Designing a nanobody against a HEPN AbiU2-like protein

A tyrosine on a loop, beside helices that carry both hydrophobic and charged side chains, marks this site on the HEPN AbiU2-like domain-containing protein of Cohnella faecalis. All structures and binding effects described here are computed, and none is measured.

Target sequence: MQAGLCGLFGDNQRECLKEFREGGMNKVTKETSQLTQYVILMQVEVIQLLEDFAVWLGFKDDKFKKVSEQTIPTISKAIRQSLLTNILISTCKLYEYPGRNTANVSLRRFLDYFKQNFDKIVQSPVHKNLTIADIEDDLEKIDELNKAITSTFNLRNKILGHIDINYIGDAGKHLADSVRSRDSLLKLINTAAVIIQKHMKPLMCGDLIYPATVASEIKVLKKSLKDYM

Starting nanobody: QVQLVESGGGLAQAGGSLRLSCAASGRDADPLFMAWFRQPPGKEREFVAAGSRNGDTTYYADSVKGRFTISRDNAKNTVYLQMNSLKPEDTAVYYCAAQNINVGENEELFLYWGQGTQVTVSS

In silico complex, binder last:
């Protein structure tokens, strides 16, 4: 148990093992173990999503595009298209409503599971300070984003259901129009990260952070491309 | 919704000091991460400094390390930028920005922005 859970935290592995053993709580309930697995899986998803979004914004920036379109136009286009597709797929996975046959771990599936098993989970010292109000607050934040979530699902469905040449062009256009509302995508990604970080803290994991080097890497790449122009 | 208002800009002489303030207000006006950016005349906006709510994590641009200090008064929901040993190249419009997660220096990921305050450093 301890090795499997802490192996996913990287540098925080020793702190994770210590927390599981302290206070005479060497044994975890099934419900606490399942909740912890939801948090870890969503953490992995959102970390990749934050990276993809940062890189996509960097390549989409008009000043970078002026340089990249003159030097590496095919590579720049492929990166932007692939990242946007991954951003939409990952965002949709985090915001999916639980269904009868879905295996995806989403924010709502995680929160519903926590709420349903609340009394068993808060018996653990790790979770004892969380309240039903904390869970309801997170659900309310998701509900406030319903329009952005629905729009993102519609775009994902158009992209995933599309192998037709007519839809390749249309999917690109609709994706661009919807994603020009970058503030909506940023709010979806930010809300997911905030909820997940709230539930990572009891596990003694590091904070979710946006990869700080992406902006500097884009700047270096832009300068290098300009030098070859 | 969070509204940010900068103040404290003005004219300073080289070697002098200024202290900028950015007050956050509105619903949920307790952002976890706040930053300063600046736009020098005729140049792109650039990162200056950022810090977490509790001061545990701070970032500084290399050009301001050791001269500028970011700090925060959580009771007032206000972030400060203490600017010492000012140079003419520090002349810019300074913008406050905020986010609910640590986004480092990544300008495009900040959700809330102030309207800016002018800082002018004469030689």
């Amino acid at each position: 148990m301890q090795a499997g859970l802490c192996g996913l935290f990287g540098d925080n592995q020793r702190e994770c093992l210590k927390e599981f053993r302290e206070g005479g709580m060497n044994k975890v309930t099934k419900e606490t173990s399942q909740l912890t697995q939801y948090v870890i899986l969503m953490q992995v998803e959102v970390i990749q999503l934050l990276e993809d979004f940062a890189v996509w914004l960097g390549f989409k920036d008009d000043k970078f595009k002026k340089v990249s379109e003159q030097t590496i136009p095919t590579i720049s286009k492929a990166i932007r298209q692939s990242l946007l597709t991954n951003i939409l797929i990952s965002t949709c996975k985090l915001y999916e409503y639980p269904g009868r046959n879905t295996a995806n771990v989403s924010l709502r599936r995680f929160l519903d599971y926590f709420k349903q098993n609340f009394d068993k989970i808060v018996q653990s010292p790790v979770h004892k300070n969380l309240t039903i109000a904390d869970i309801e607050d997170d659900l309310e934040k998701i509900d406030e984003l319903n329009k952005a979530i629905t729009s993102t699902f519609n775009l994902r469905n158009k992209i995933l259901g599309h192998i037709d040449i007519n839809y390749i062009g249309d999917a690109g256009k609709h994706l661009a129009d919807s994603v020009r509302s970058r503030d909506s995508l940023l709010k979806l990604i930010n809300t997911a990260a905030v909820i997940i970080q709230k539930h990572m803290k009891p596990l003694m994991c590091g904070d979710l952070i946006y990869p700080a080097t992406v902006a500097s890497e884009i700047k270096v790449l832009k300068k290098s491309l300009k030098d070859y122009m | 919704q969070v509204q940010l208002v900068e103040s404290g800009g003005g004219l300073a002489q080289a070697g002098g000091s200024l202290r900028l303030s950015c007050a956050a207000s509105g619903r949920d006006a307790d952002p976890l991460f706040m930053a300063w950016f600046r736009q020098p005349p005729g140049k792109e906006r650039e990162f200056v400094a950022a810090g977490s709510r509790n001061g545990d994590t701070t970032y500084y641009a290399d050009s301001v390390k050791g001269r500028f200090t970011i700090s925060r008064d959580n009771a007032k929901n206000t972030v400060y930028l203490q600017m010492n040993s000012l140079k003419p190249e520090d002349t810019a419009v300074y913008y406050c920005a905020a986010q609910n997660i640590n986004v480092g220096e990544n300008e495009e990921l900040f959700l809330y922005w102030g309207q800016g305050t002018q800082v002018t450093v004469s030689s």

Numbering runs sequentially along each chain, not by an antibody scheme. The starting binder relies mostly on its third hypervariable loop, CDR3. Its Ile101 rests against target Leu50 and Ala193, its Leu111 meets target Leu186 and Asn190, and its Asn102 forms a backbone hydrogen bond with the target's loop tyrosine, Tyr210. In the binder's framework, Glu44 forms a salt bridge with target Lys63. Each step alters the incumbent, the best design so far, and is judged against it.

Step 1. L109V shortens a CDR3 leucine that lies against target Phe53, Leu57 and Tyr210. The substitution is predicted to destabilize the complex and is dropped. Of those three partners, valine keeps only Leu57, probably because it lacks the reach to meet the aromatic rings. The binder shifts and gains polar contacts, including salt bridges to target Glu140 and Asp207, but these do not compensate.

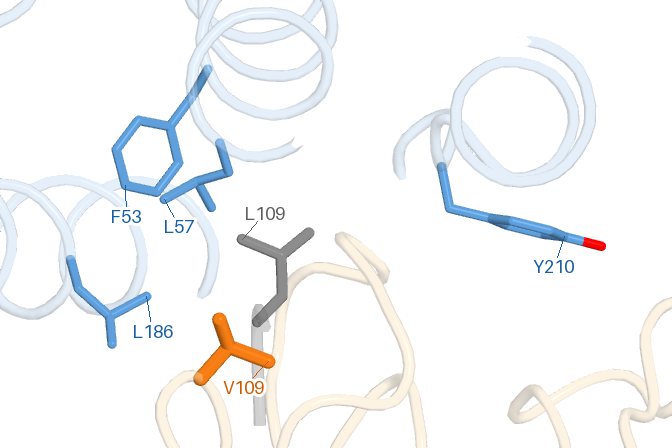
L109V is shown near target Phe53, Leu57, Leu186 and Tyr210, with the old side chain gray, the new one orange and target residues blue. These views use one predicted model apiece and draw its polar contacts as dashes; the description keeps to bonds found in a majority of the models.

Step 2. F110G removes a CDR3 aromatic ring that has no stable contact with the target. Strong destabilization is predicted, so the binder keeps Phe110. The variant cannot be placed reliably on the target. Direct contacts do not explain this, but the ring may support the loop's shape, which a flexible glycine would loosen.

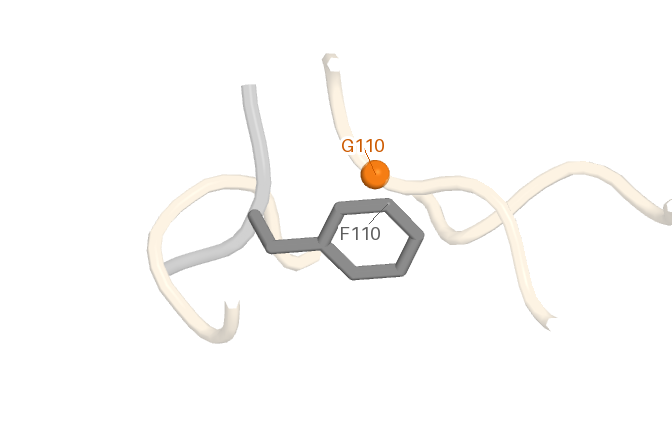
F110G is shown with no target residue near enough to draw.

Step 3. Q99I and N100H change neighbors in CDR3, where Gln99 grazes target Leu186 and Asn190, and Asn100 sits against target Asn190 and Val194. The pair is predicted to stabilize the complex, and both enter the incumbent. Ile99 now packs against Leu186 and Asn190, while His100 keeps its predecessor's partners and adds backbone and side-chain hydrogen bonds to Asn190. Binder Arg27 also gains a salt bridge to target Glu140. A closer fit around Asn190 is the likely benefit, though neither substitution can be credited alone.

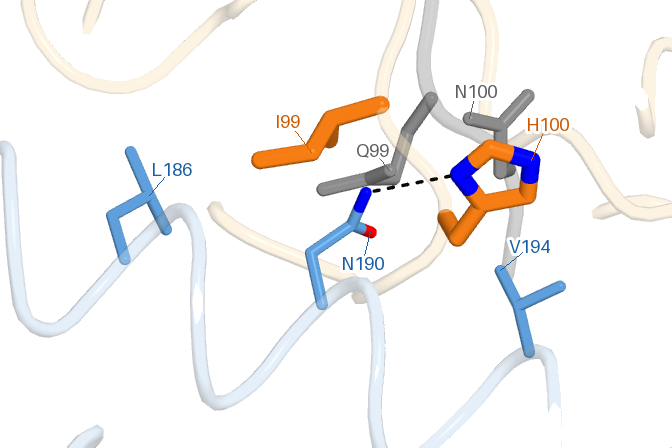
Q99I and N100H appear with target Leu186, Asn190 and Val194.

Step 4. L109V is applied to the new incumbent, whose Leu109 touches target Leu186. Here it is predicted to destabilize the complex severely, and leucine stays. No dependable binding arrangement emerges. Valine seems too short in either setting, although the size of the penalty depends on the surrounding design.

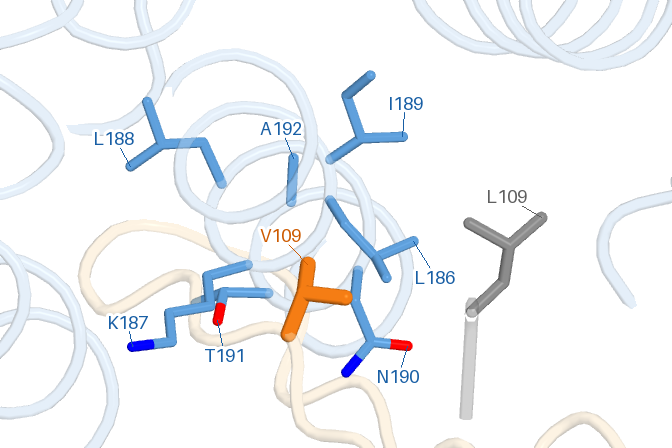
L109V is drawn beside the target stretch from Leu186 to Ala192.

Step 5. Y112R puts a positive charge in place of a CDR3 tyrosine that only brushes target Asn190. The prediction is a greatly destabilized complex, and the incumbent stands. The variant's position on the target is uncertain. So faint a contact hardly explains the loss; the ring may instead brace the base of the loop.

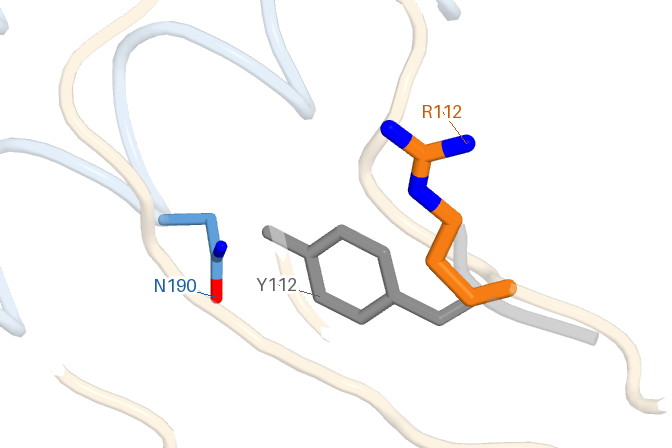
Y112R is shown next to target Asn190.

Step 6. R27L and L109A alter two binder loops. Arg27, in CDR1, forms salt bridges with target Asp137, Glu140 and Glu144 and leans on Lys141, while binder Leu109 contacts target Leu186. Together the substitutions are predicted to destabilize the complex sharply, and neither is kept. No trustworthy contacts can be assigned. Losing the charge pairing, the hydrophobic bulk or both could be responsible.

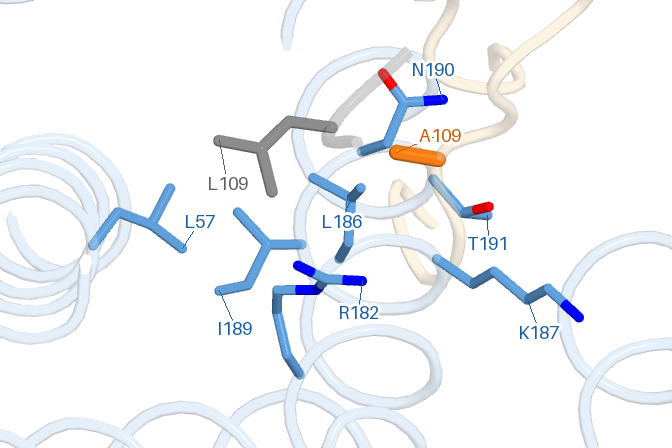
L109A appears among target residues including Leu57, Arg182, Leu186 and Ile189.

Step 7. N102V and Y112E replace CDR3 residues that lightly touch target Tyr210 and Asn190, respectively. A large predicted destabilization leaves the incumbent unchanged. The variant has no well-defined placement. Since both charges at binder position 112 now accompany poor results, loss of the ring is a plausible common cause, though the valine may contribute.

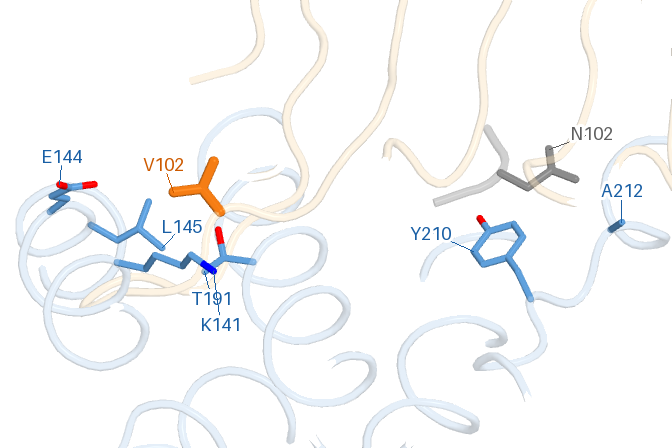
N102V is drawn with target residues including Glu144, Tyr210 and Ala212.

Step 8. R27Y and L109I exchange the binder arginine facing target Asp137, Glu140 and Glu144 and the binder leucine touching target Leu186. This combination is predicted to destabilize the complex greatly and is discarded. The modelling again yields no reliable interface. Tyrosine cannot supply the positive charge, and isoleucine, like valine, branches close to the backbone, so either could spoil the fit.

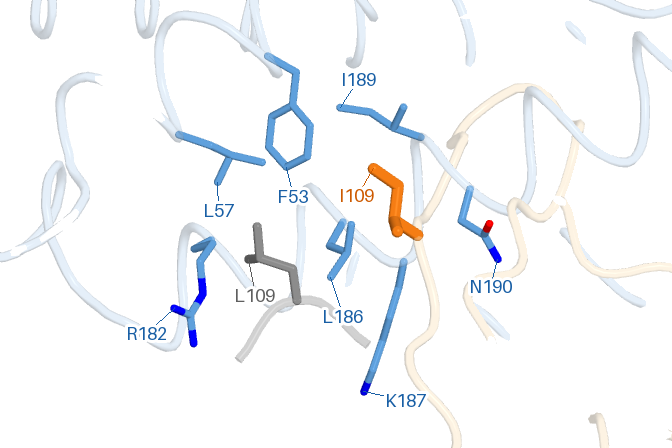
L109I is shown with target residues including Phe53, Leu57 and Leu186.

Step 9. I99G strips away the CDR3 side chain that rests on target Leu186 and Asn190. The complex is predicted to be destabilized, so Ile99 remains. Glycine makes only glancing contact with Asn190, and binder His100 loses a hydrogen bond to that residue. The isoleucine therefore seems both to fill space and to position its neighbor.

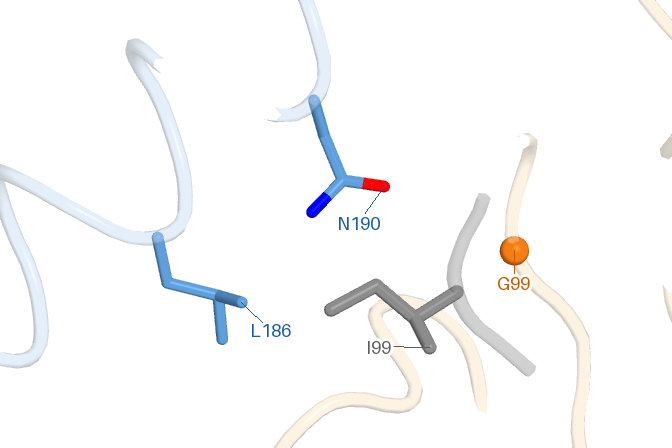
I99G appears beside target Leu186 and Asn190.

Step 10. I101P replaces a CDR3 isoleucine nestled among target Leu50, Ala193 and Tyr210. Proline is predicted to destabilize the complex heavily and is not retained. No convincing bound structure results. Its ring probably fills this hydrophobic patch poorly, and it may also force the backbone into an unsuitable shape.

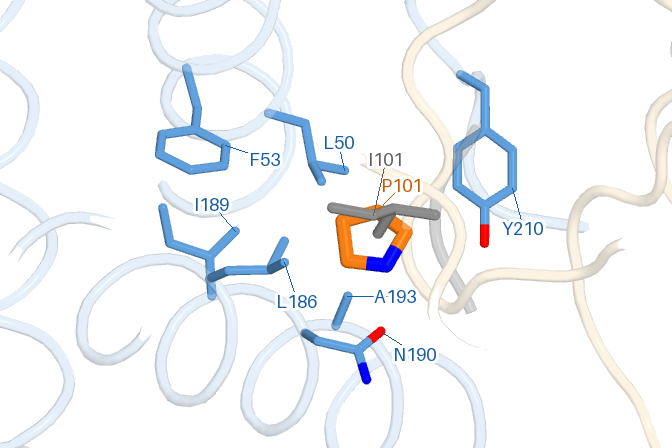
I101P is drawn among target residues including Leu50, Phe53, Ala193 and Tyr210.

Step 11. H100N and N102P act on CDR3, where His100 hydrogen-bonds to target Asn190 and packs against it and Val194, and Asn102 skims target Tyr210. Destabilization is predicted, and the incumbent holds. Yet Asn100 makes the same kinds of contact as histidine, Pro102 gains packing and a backbone hydrogen bond with Tyr210, and binder Glu108 meets target Arg182. These contacts do not explain the result, and the two substitutions cannot be separated.

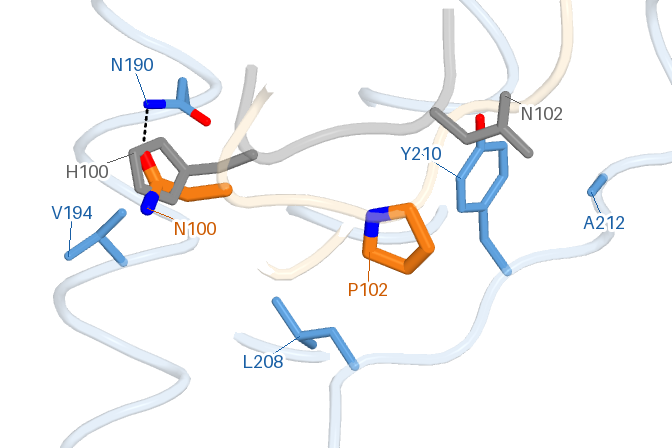
H100N and N102P are shown with target Asn190, Val194, Leu208, Tyr210 and Ala212.

Step 12. E105P replaces a CDR3 glutamate that just reaches target Lys219. It is predicted to stabilize the complex and joins the incumbent. Proline itself makes no persistent target contact, but binder Leu109 gains packing against target Leu50. The benefit is probably indirect, perhaps a stiffening of the loop in a shape suited to the site.

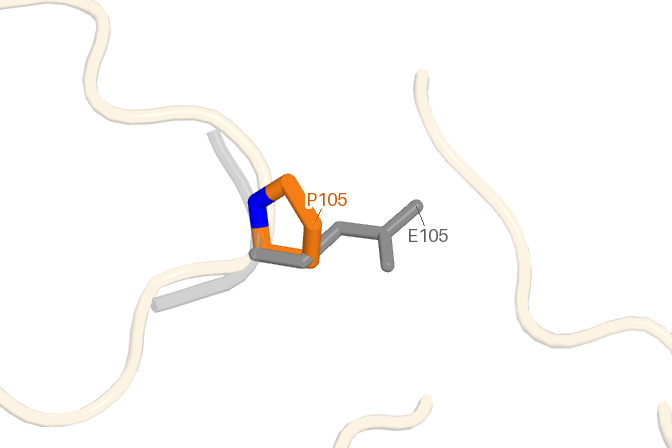
E105P is shown with no target residue within drawing distance.

Step 13. N102D adds a negative charge at a CDR3 position that now lies against target Ile209 and pairs, backbone to backbone, with Leu208 and Tyr210. Predicted stability is essentially unchanged, so Asn102 stays. Aspartate keeps the Ile209 contact and the Tyr210 hydrogen bond, while the Leu208 bond and binder Leu109's contact with target Leu50 disappear. A similarly shaped side chain may be tolerated because the backbone supplies the hydrogen bonding.

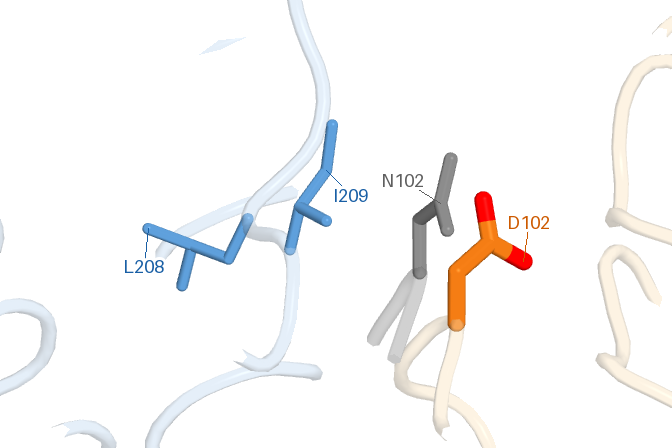
N102D appears with target Leu208 and Ile209.

Step 14. P31T changes a CDR1 proline with no lasting target contact. The substitution is predicted to stabilize the complex and is carried forward. Threonine has no steady partner on the target either, but binder Asp28 now meets target Val194. Releasing the proline's constraint may let CDR1 settle more favorably.

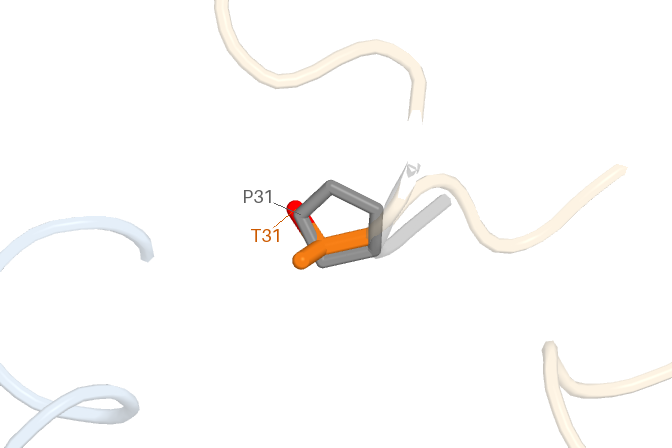
P31T is drawn without target residues, as none lies close enough.

The best design overall carries P31T, Q99I, N100H and E105P. Its complex is predicted to be far more stable than the starting one, and its interface is modelled with confidence.

Final nanobody: QVQLVESGGGLAQAGGSLRLSCAASGRDADTLFMAWFRQPPGKEREFVAAGSRNGDTTYYADSVKGRFTISRDNAKNTVYLQMNSLKPEDTAVYYCAAIHINVGPNEELFLYWGQGTQVTVSS

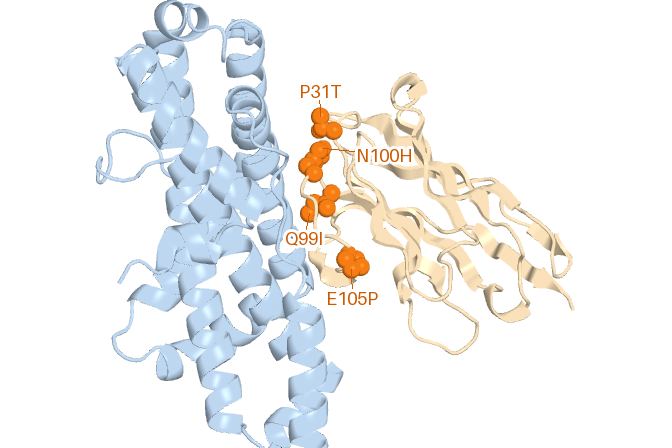
The whole final complex is shown with the target pale blue, the binder pale orange and the side chains that differ from the start as orange spheres.

For this target, the predictions favor a CDR3 that presents aliphatic side chains to the helices. Binder Ile99 and Leu111 cover target Leu186 and Asn190, Ile101 fits against target Leu50, Ala193 and Leu208, and Leu109 reaches target Phe53, Ala54 and Tyr210. Polar contacts surround this core. Binder His100 hydrogen-bonds to target Asn190 and Gln197, and position 102, as asparagine or aspartate, pairs its backbone with the target's Tyr210 loop. Binder Arg27 faces the target's acidic Asp137, Glu140 and Glu144, although it is never varied alone, and binder Asp28 and Glu44 pair with target Lys141 and Lys63.

The predictions also favor binder Pro105 and Thr31, probably for their effects on loop shape. They argue against shortening Leu109, placing glycine at 99 or proline at 101, and trading the rings of Phe110 and Tyr112 for glycine or a charge, respectively, even though those rings make little or no contact with the target.